User: The target is a DUF4194 domain-containing protein from Pseudomonadota: MESRNKRPLYFISGEDFYFIAYSILLTLELLGGSPRRIKDHRKFAYLIQFLNDARLIDILDRTQAQRRANPVDRELLFSSYTTAELHKREVFKVLFSLRRRGFVSIERTDTAEVLDITLLAAALPEGFFKSDHFDEERLNAANLKRIISRISTLNFDTLLERLYMDRGVRVWAA

The starting minibinder is: MSEEERIVAYYTKEIEETMKEARKVKKAAKENSNSEELKEKAHKLFLKAFKLFVEMLDELDEAEKRLKKKNGGGNN

A model of the two together, with the target as the first chain:
């Protein structure tokens, strides 16, 4: 009965392009609000971890009052952070592949190398996001939004603070 | 039939067949106490259908490039 752990992101295979691609699209749909837009493309590598792993959501939920996770939970959060760091360049490349295919629009900002991403849902098959296949991801997204306000517009550094440092996990970019 | 119409016909058939199986497996998972094995199988079938859809778009893009190159950039 270990079903909630079937898709750890550090086991990404050669088909990971398509997994990352639809995970980006799902992140925009579920966490991008009514505009389906996420400010700062650097968020995706980390949000994908949480969207696809309910154990991470559970840690955030149980640590809201105390802000410090126990050592086992901190190790799981840190592992998700290092996984995101290892794959952030791949996520960036997939974003441009999605833009080229018309799935997203990318808007440059005044800040060097920071891009805002908007879903272009018309390019997807009808009912793509309504599928029962995403029931678990929808639940994870709903819980994440309950714990962290305004994920789509929040500063990137503040997002990392909420996900990791507030729970006692040190990150490189901090 | 144009190359583009042939590509769409091929991939649409493969995508529809894959999605039909994905829905059957998801329904079976619900009927078997939300079996995690069947849920994972359904998820992998969905991923395959999405991969086919992206591959179709890639093939259509490549076919369009071949047409433009053959036509020398079009007529006035």
């Amino acid at each position: 009965m270990e079903s909630r752990n079937k898709r750890p992101l550090y086991f990404i295979s050669g088909e990971d392009f398509y997994f990352i691609a639809y995970s980006i699209l799902l992140t925009l749909e579920l966490l991008g609000g009514s505009p389906r837009r996420i400010k700062d493309h650097r968020k995706f590598a980390y949000l994908i971890q949480f969207l696809n792993d309910a154990r991470l959501i559970d840690i955030l939920d149980r640590t809201q009052a105390q802000r410090r996770a126990n050592p086992v939970d901190r190790e799981l959060l840190f592992s998700s952070y290092t996984t995101a760091e290892l794959h952030k360049r791949e996520v960036f490349k997939v974003l441009f592949s999605l833009r080229r295919r018309g799935f997203v629009s990318i808007e440059r900002t005044d800040t060097a190398e920071v891009l805002d991403i908007t879903l272009l849902a018309a390019a997807l098959p009808e009912g793509f996001f309504k599928s029962d296949h995403f029931d678990e991801e929808r639940l994870n997204a709903a819980n994440l939004k309950r714990i962290i306000s305004r994920i789509s517009t929040l500063n990137f550094d503040t997002l990392l603070e909420r996900l990791y440092m507030d729970r006692g996990v040190r990150v490189w970019a901090a | 039939m144009s190359e583009e119409e042939r590509i769409v016909a091929y991939y649409t058939k493969e995508i529809e067949e894959t999605m039909k199986e994905a829905r059957k497996v998801k329904k079976a998972a619900k009927e078997n106490s939300n079996s995690e094995e069947l849920k994972e199988k359904a998820h992998k079938l969905f991923l395959k259908a999405f991969k086919l859809f992206v591959e179709m778009l890639d093939e259509l893009d490549e076919a369009e490039k071949r047409l433009k190159k053959k036509n020398g950039g079009g007529n006035n």

Where do they meet?

Reply: The binder's second helix lays Phe46, Leu47, Phe50, Phe53, Val54 and Leu57 against an aromatic-rich target surface that includes Tyr18, Tyr22, Phe103 and Phe134. Salt bridges flank this patch. All structures and binding effects described here are predictions, not measurements. Each mutant is built on and compared with the template, the best design so far.

User: What do A42L, H43P and E55V do together?

Reply: The calculation disfavors them. Binder His43 originally hydrogen-bonds to target Tyr22, while Ala42 and Glu55 only graze the target. The mutant cannot be placed reliably. Proline may disrupt the second helix, but its effect is not isolated.

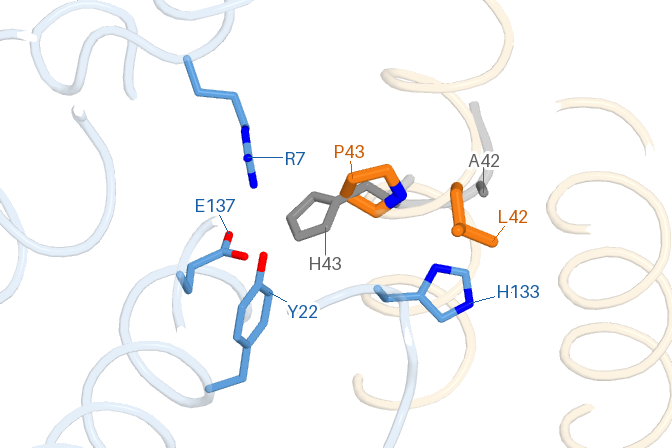
H43P and A42L laid onto the earlier pose near target Tyr22 and His133, with old side chains gray, new ones orange and target residues blue. The close-ups each come from a single predicted structure, whose polar contacts are dashed; the text goes by what most predictions agree on, which may be fewer bonds.

User: And A22I, K30R and E36D?

Reply: This mutant is disfavored too. In the template, Lys30 on the first helix forms a salt bridge with target Asp132, while Ala22 and Glu36 make little or no contact. With no dependable model of the new complex, the cause stays open.

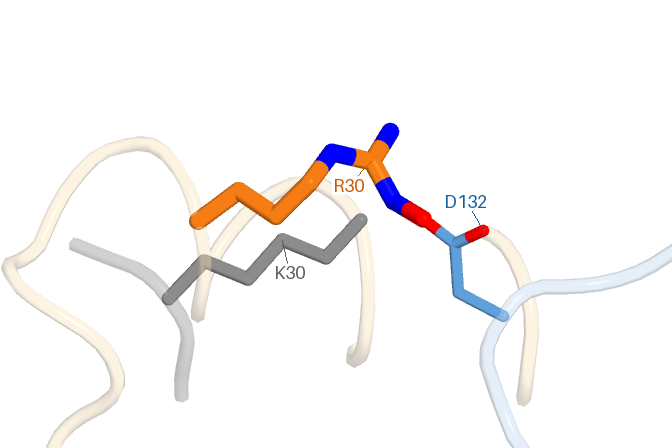
K30R beside target Asp132.

User: What about A42L alone?

Reply: It is disfavored by the calculation. Binder Ala42 just brushes target His133, and leucine may be too bulky there, though the mutant's placement is uncertain.

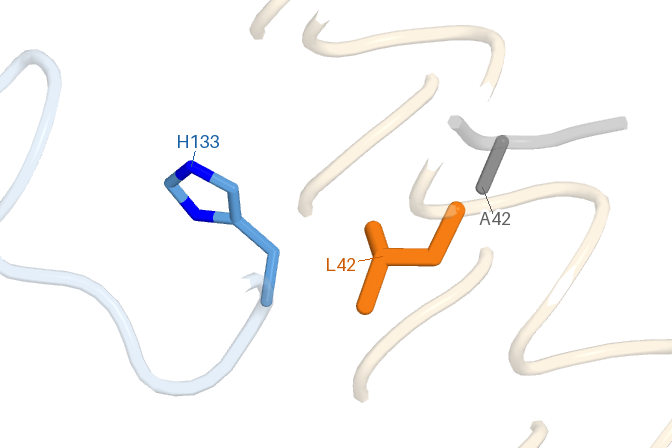
A42L beside target His133.

User: How does L57M fare?

Reply: The calculation is indifferent, so Leu57 stays. That leucine rests against target Phe103, whereas methionine hardly reaches it and the binder shifts, apparently at little cost.

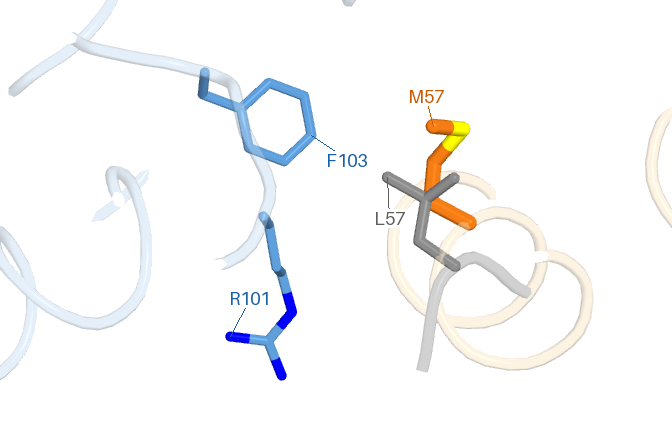
L57M near target Arg101 and Phe103.

User: What happens with H43I?

Reply: It is strongly favored and becomes the template. Binder residue 43 trades its hydrogen bond and packing with target Tyr22 for contact with Phe134. Binder Ala22 also gains packing and a backbone hydrogen bond with target His133. A branched nonpolar side chain probably suits the phenyl ring and may help the first helix settle.

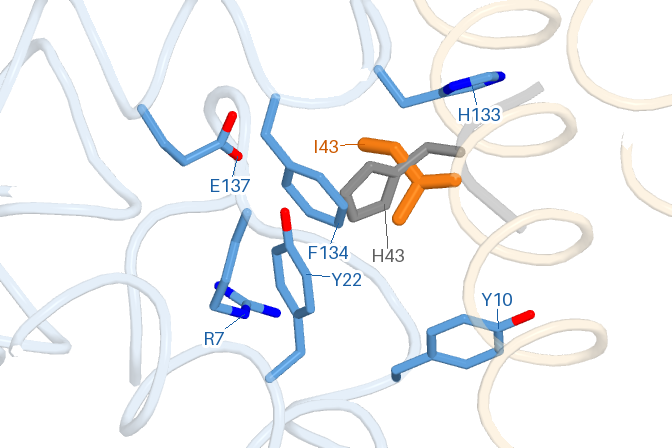
H43I among target Tyr22, His133 and Phe134.

User: And F53Y?

Reply: The calculation favors it, and it is carried forward. Binder Tyr53 keeps the ring's contacts with target Phe103 and Pro125 and adds a hydrogen bond to the backbone of Ala123. The new hydroxyl likely anchors the ring without disturbing its fit.

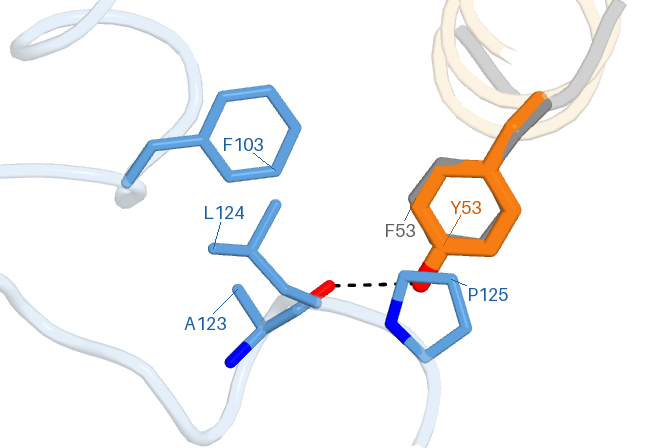
F53Y with target Phe103, Ala123 and Pro125.

User: What does E40Q do?

Reply: It comes out about even and is not kept. Binder Glu40 has no stable partner, and glutamine's new contact with target Pro8 brings no evident gain.

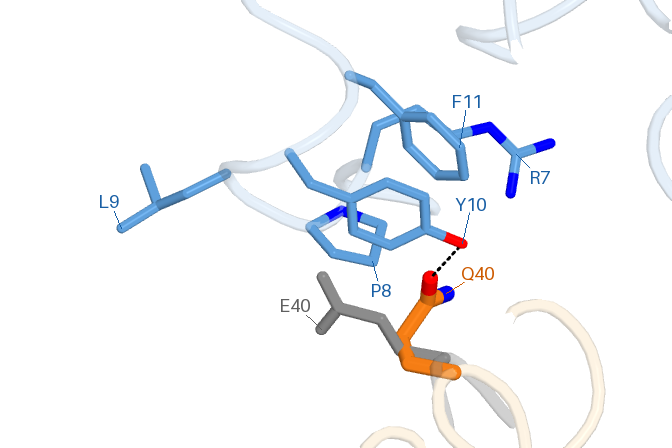
E40Q near target Arg7, Pro8 and Leu9.

User: What if I43H restores the histidine?

Reply: The reversal is disfavored. Binder Ile43 touches target Leu9 and Phe134 in this template. Histidine instead hydrogen-bonds to target Arg7 and Tyr22, and binder Lys30 gains a salt bridge, but Ala22 loses its backbone bond to target His133. The added polar contacts apparently cannot replace the arrangement isoleucine supports.

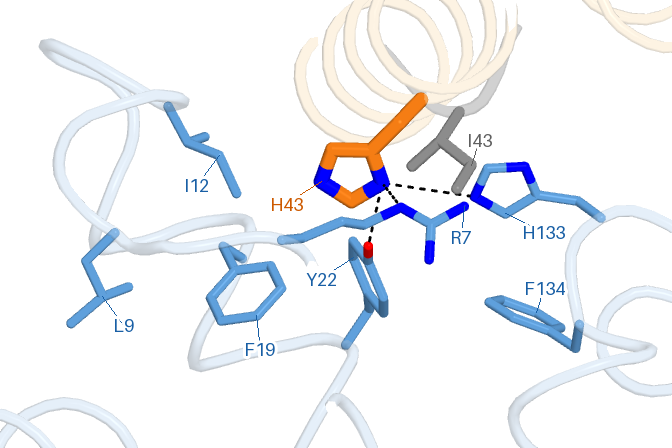
I43H among target Arg7, Leu9, Tyr22 and Phe134.

User: And N75P?

Reply: The result is essentially unchanged, so the template stands. Neither residue engages the target from the binder's terminal loop.

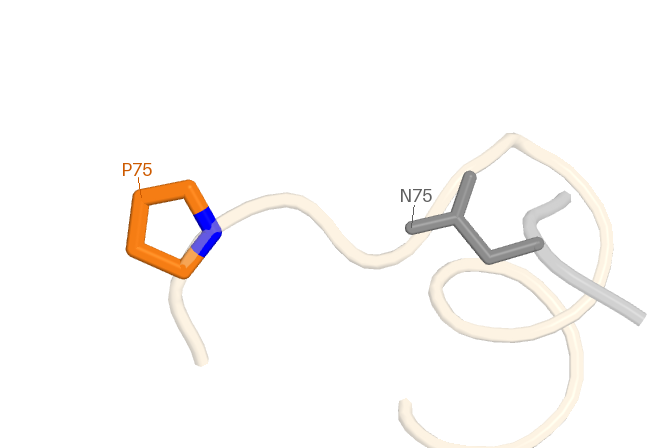
N75P with the old binder laid onto the new pose and no target residue close enough to draw.

User: How about Y53W?

Reply: The calculation strongly disfavors it. Tryptophan lies against target Phe103, Leu124 and Pro125 but loses the hydrogen bond to Ala123. Phenylalanine lacks that bond too, so the larger ring may carry an additional cost in fit.

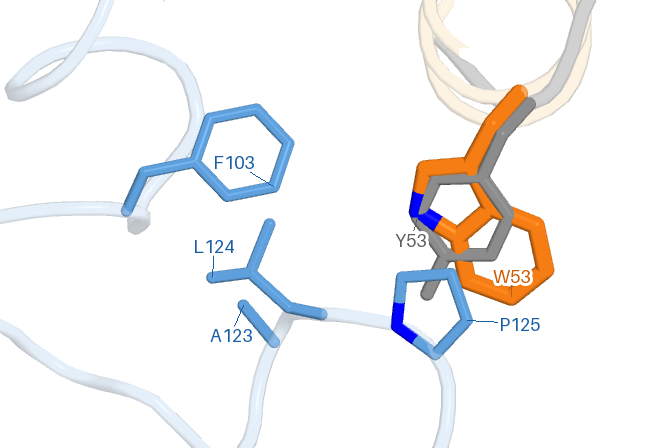
Y53W with target Phe103, Ala123, Leu124 and Pro125.

User: What of Y53L, V54I and D58S?

Reply: Together they are heavily disfavored, and no reliable complex emerges. The binder gives up Tyr53's ring and hydroxyl, enlarges Val54 beside target Tyr18, Arg101 and Phe103, and loses the charge that pairs Asp58 with target Arg101. Any of these could contribute.

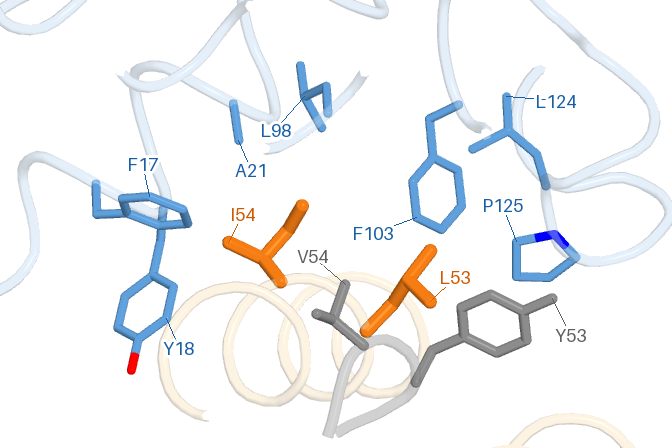
Y53L and V54I near target Tyr18, Phe103 and Pro125.

User: And E37F, K39R and L47F?

Reply: This set is strongly disfavored by the calculation. Binder residue 37 still has no steady partner, and Arg39 preserves the salt bridge to target Glu136. Binder Phe47 keeps target Phe19 and Tyr22 and reaches Ile12 and Phe134, while binder Ile43 loses Phe134. The ring may displace its neighbor, though the substitutions are not separated.

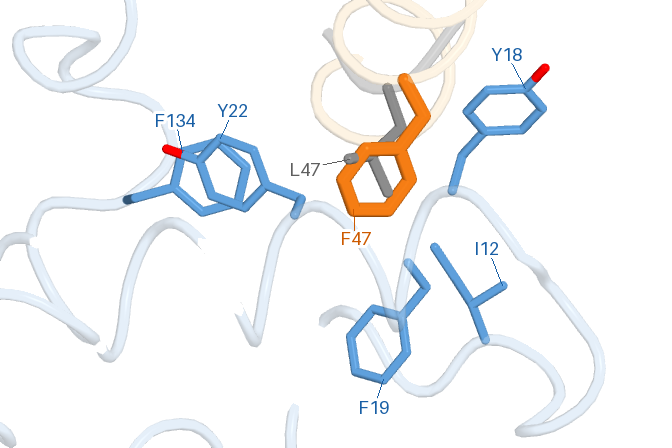
L47F among target Ile12, Phe19, Tyr22 and Phe134.

User: What do A22S, K26L and K69A give?

Reply: A favored mutant, which becomes the template. Binder Ser22 hydrogen-bonds to target His133, where alanine uses its backbone. Leu26, like the lysine it replaces, lies against target Asp132 and His133, and binder residue 69 makes no lasting contact either way. A closer fit around His133 is plausible, but no single substitution can take the credit.

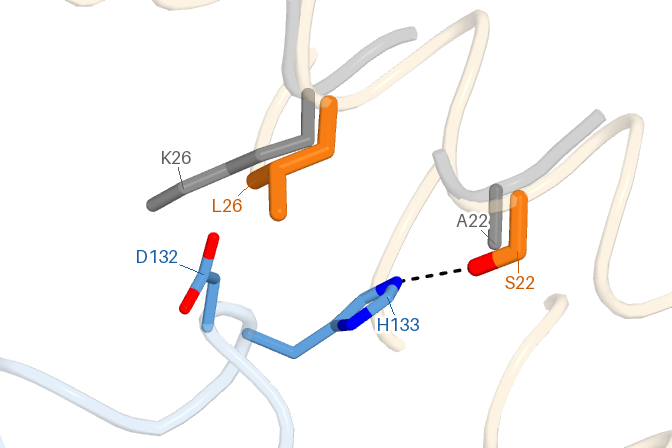
K26L and A22S beside target Asp132 and His133.

User: How do E40Q, L47S and E55L fare?

Reply: The calculation disfavors them. Binder Leu47 nestles against target Tyr18, Phe19 and Tyr22, whereas serine offers only a hydrogen bond to Tyr22. Binder Phe50 also loses target Ala21, while positions 40 and 55 remain marginal. Lost nonpolar packing is a likely cause, despite some new contacts elsewhere.

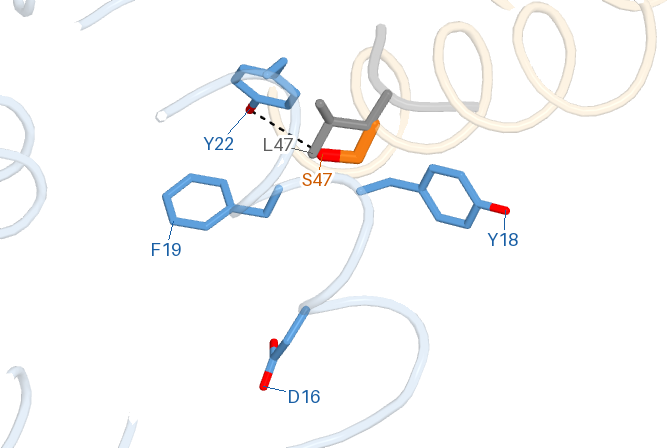
L47S near target Tyr18, Phe19 and Tyr22.

User: And I43F?

Reply: That substitution is disfavored. Phenylalanine leaves target Phe134 for Lys6, Phe19 and Tyr22, and binder Leu47 loses target Tyr18. Together with the histidine results, this suggests that position 43 depends on shape as well as hydrophobicity.

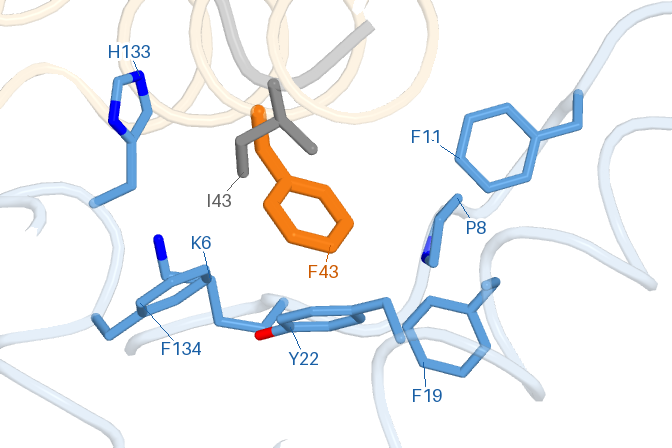
I43F among target Lys6, Phe19, Tyr22 and Phe134.

User: Which design is best overall?

Reply: The one carrying A22S, K26L, H43I, F53Y and K69A, which is strongly favored over the start and has a confidently predicted interface: MSEEERIVAYYTKEIEETMKESRKVLKAAKENSNSEELKEKAIKLFLKAFKLYVEMLDELDEAEKRLKAKNGGGNN

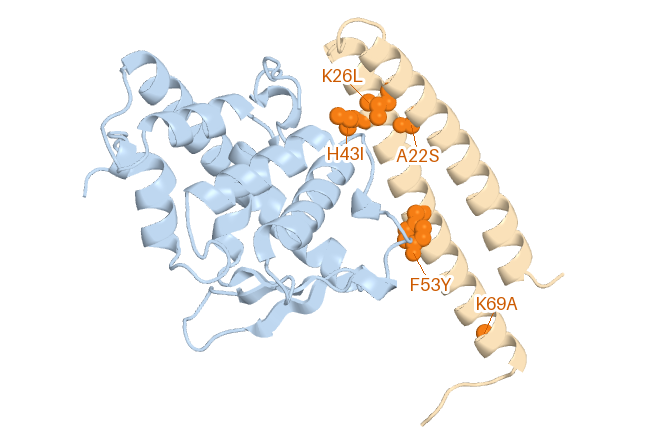
The final complex, with the target pale blue, the binder pale orange and side chains that differ from the start as orange spheres.

User: What does this target want from a binder?

Reply: The predictions favor a nonpolar helical face, made of binder Phe46, Leu47, Phe50, Val54 and Leu57, against the target's aromatic residues. The clearest preferences are a branched aliphatic isoleucine at 43, against target Phe134, and tyrosine at 53, whose hydroxyl reaches the backbone of target Ala123.

At the edge, binder Ser22 and Leu26 meet target His133, though they are favored only as part of a group. Binder Lys30, Lys39 and Asp58 supply complementary charges for target Asp132, Glu136 and Arg101, respectively.

The predictions argue against leucine at 42, histidine or phenylalanine at 43, and tryptophan at 53. Combined substitutions also cast doubt on proline at 43 and on serine or phenylalanine at 47. Extra contacts alone do not improve predicted binding, especially when they come at the expense of existing ones.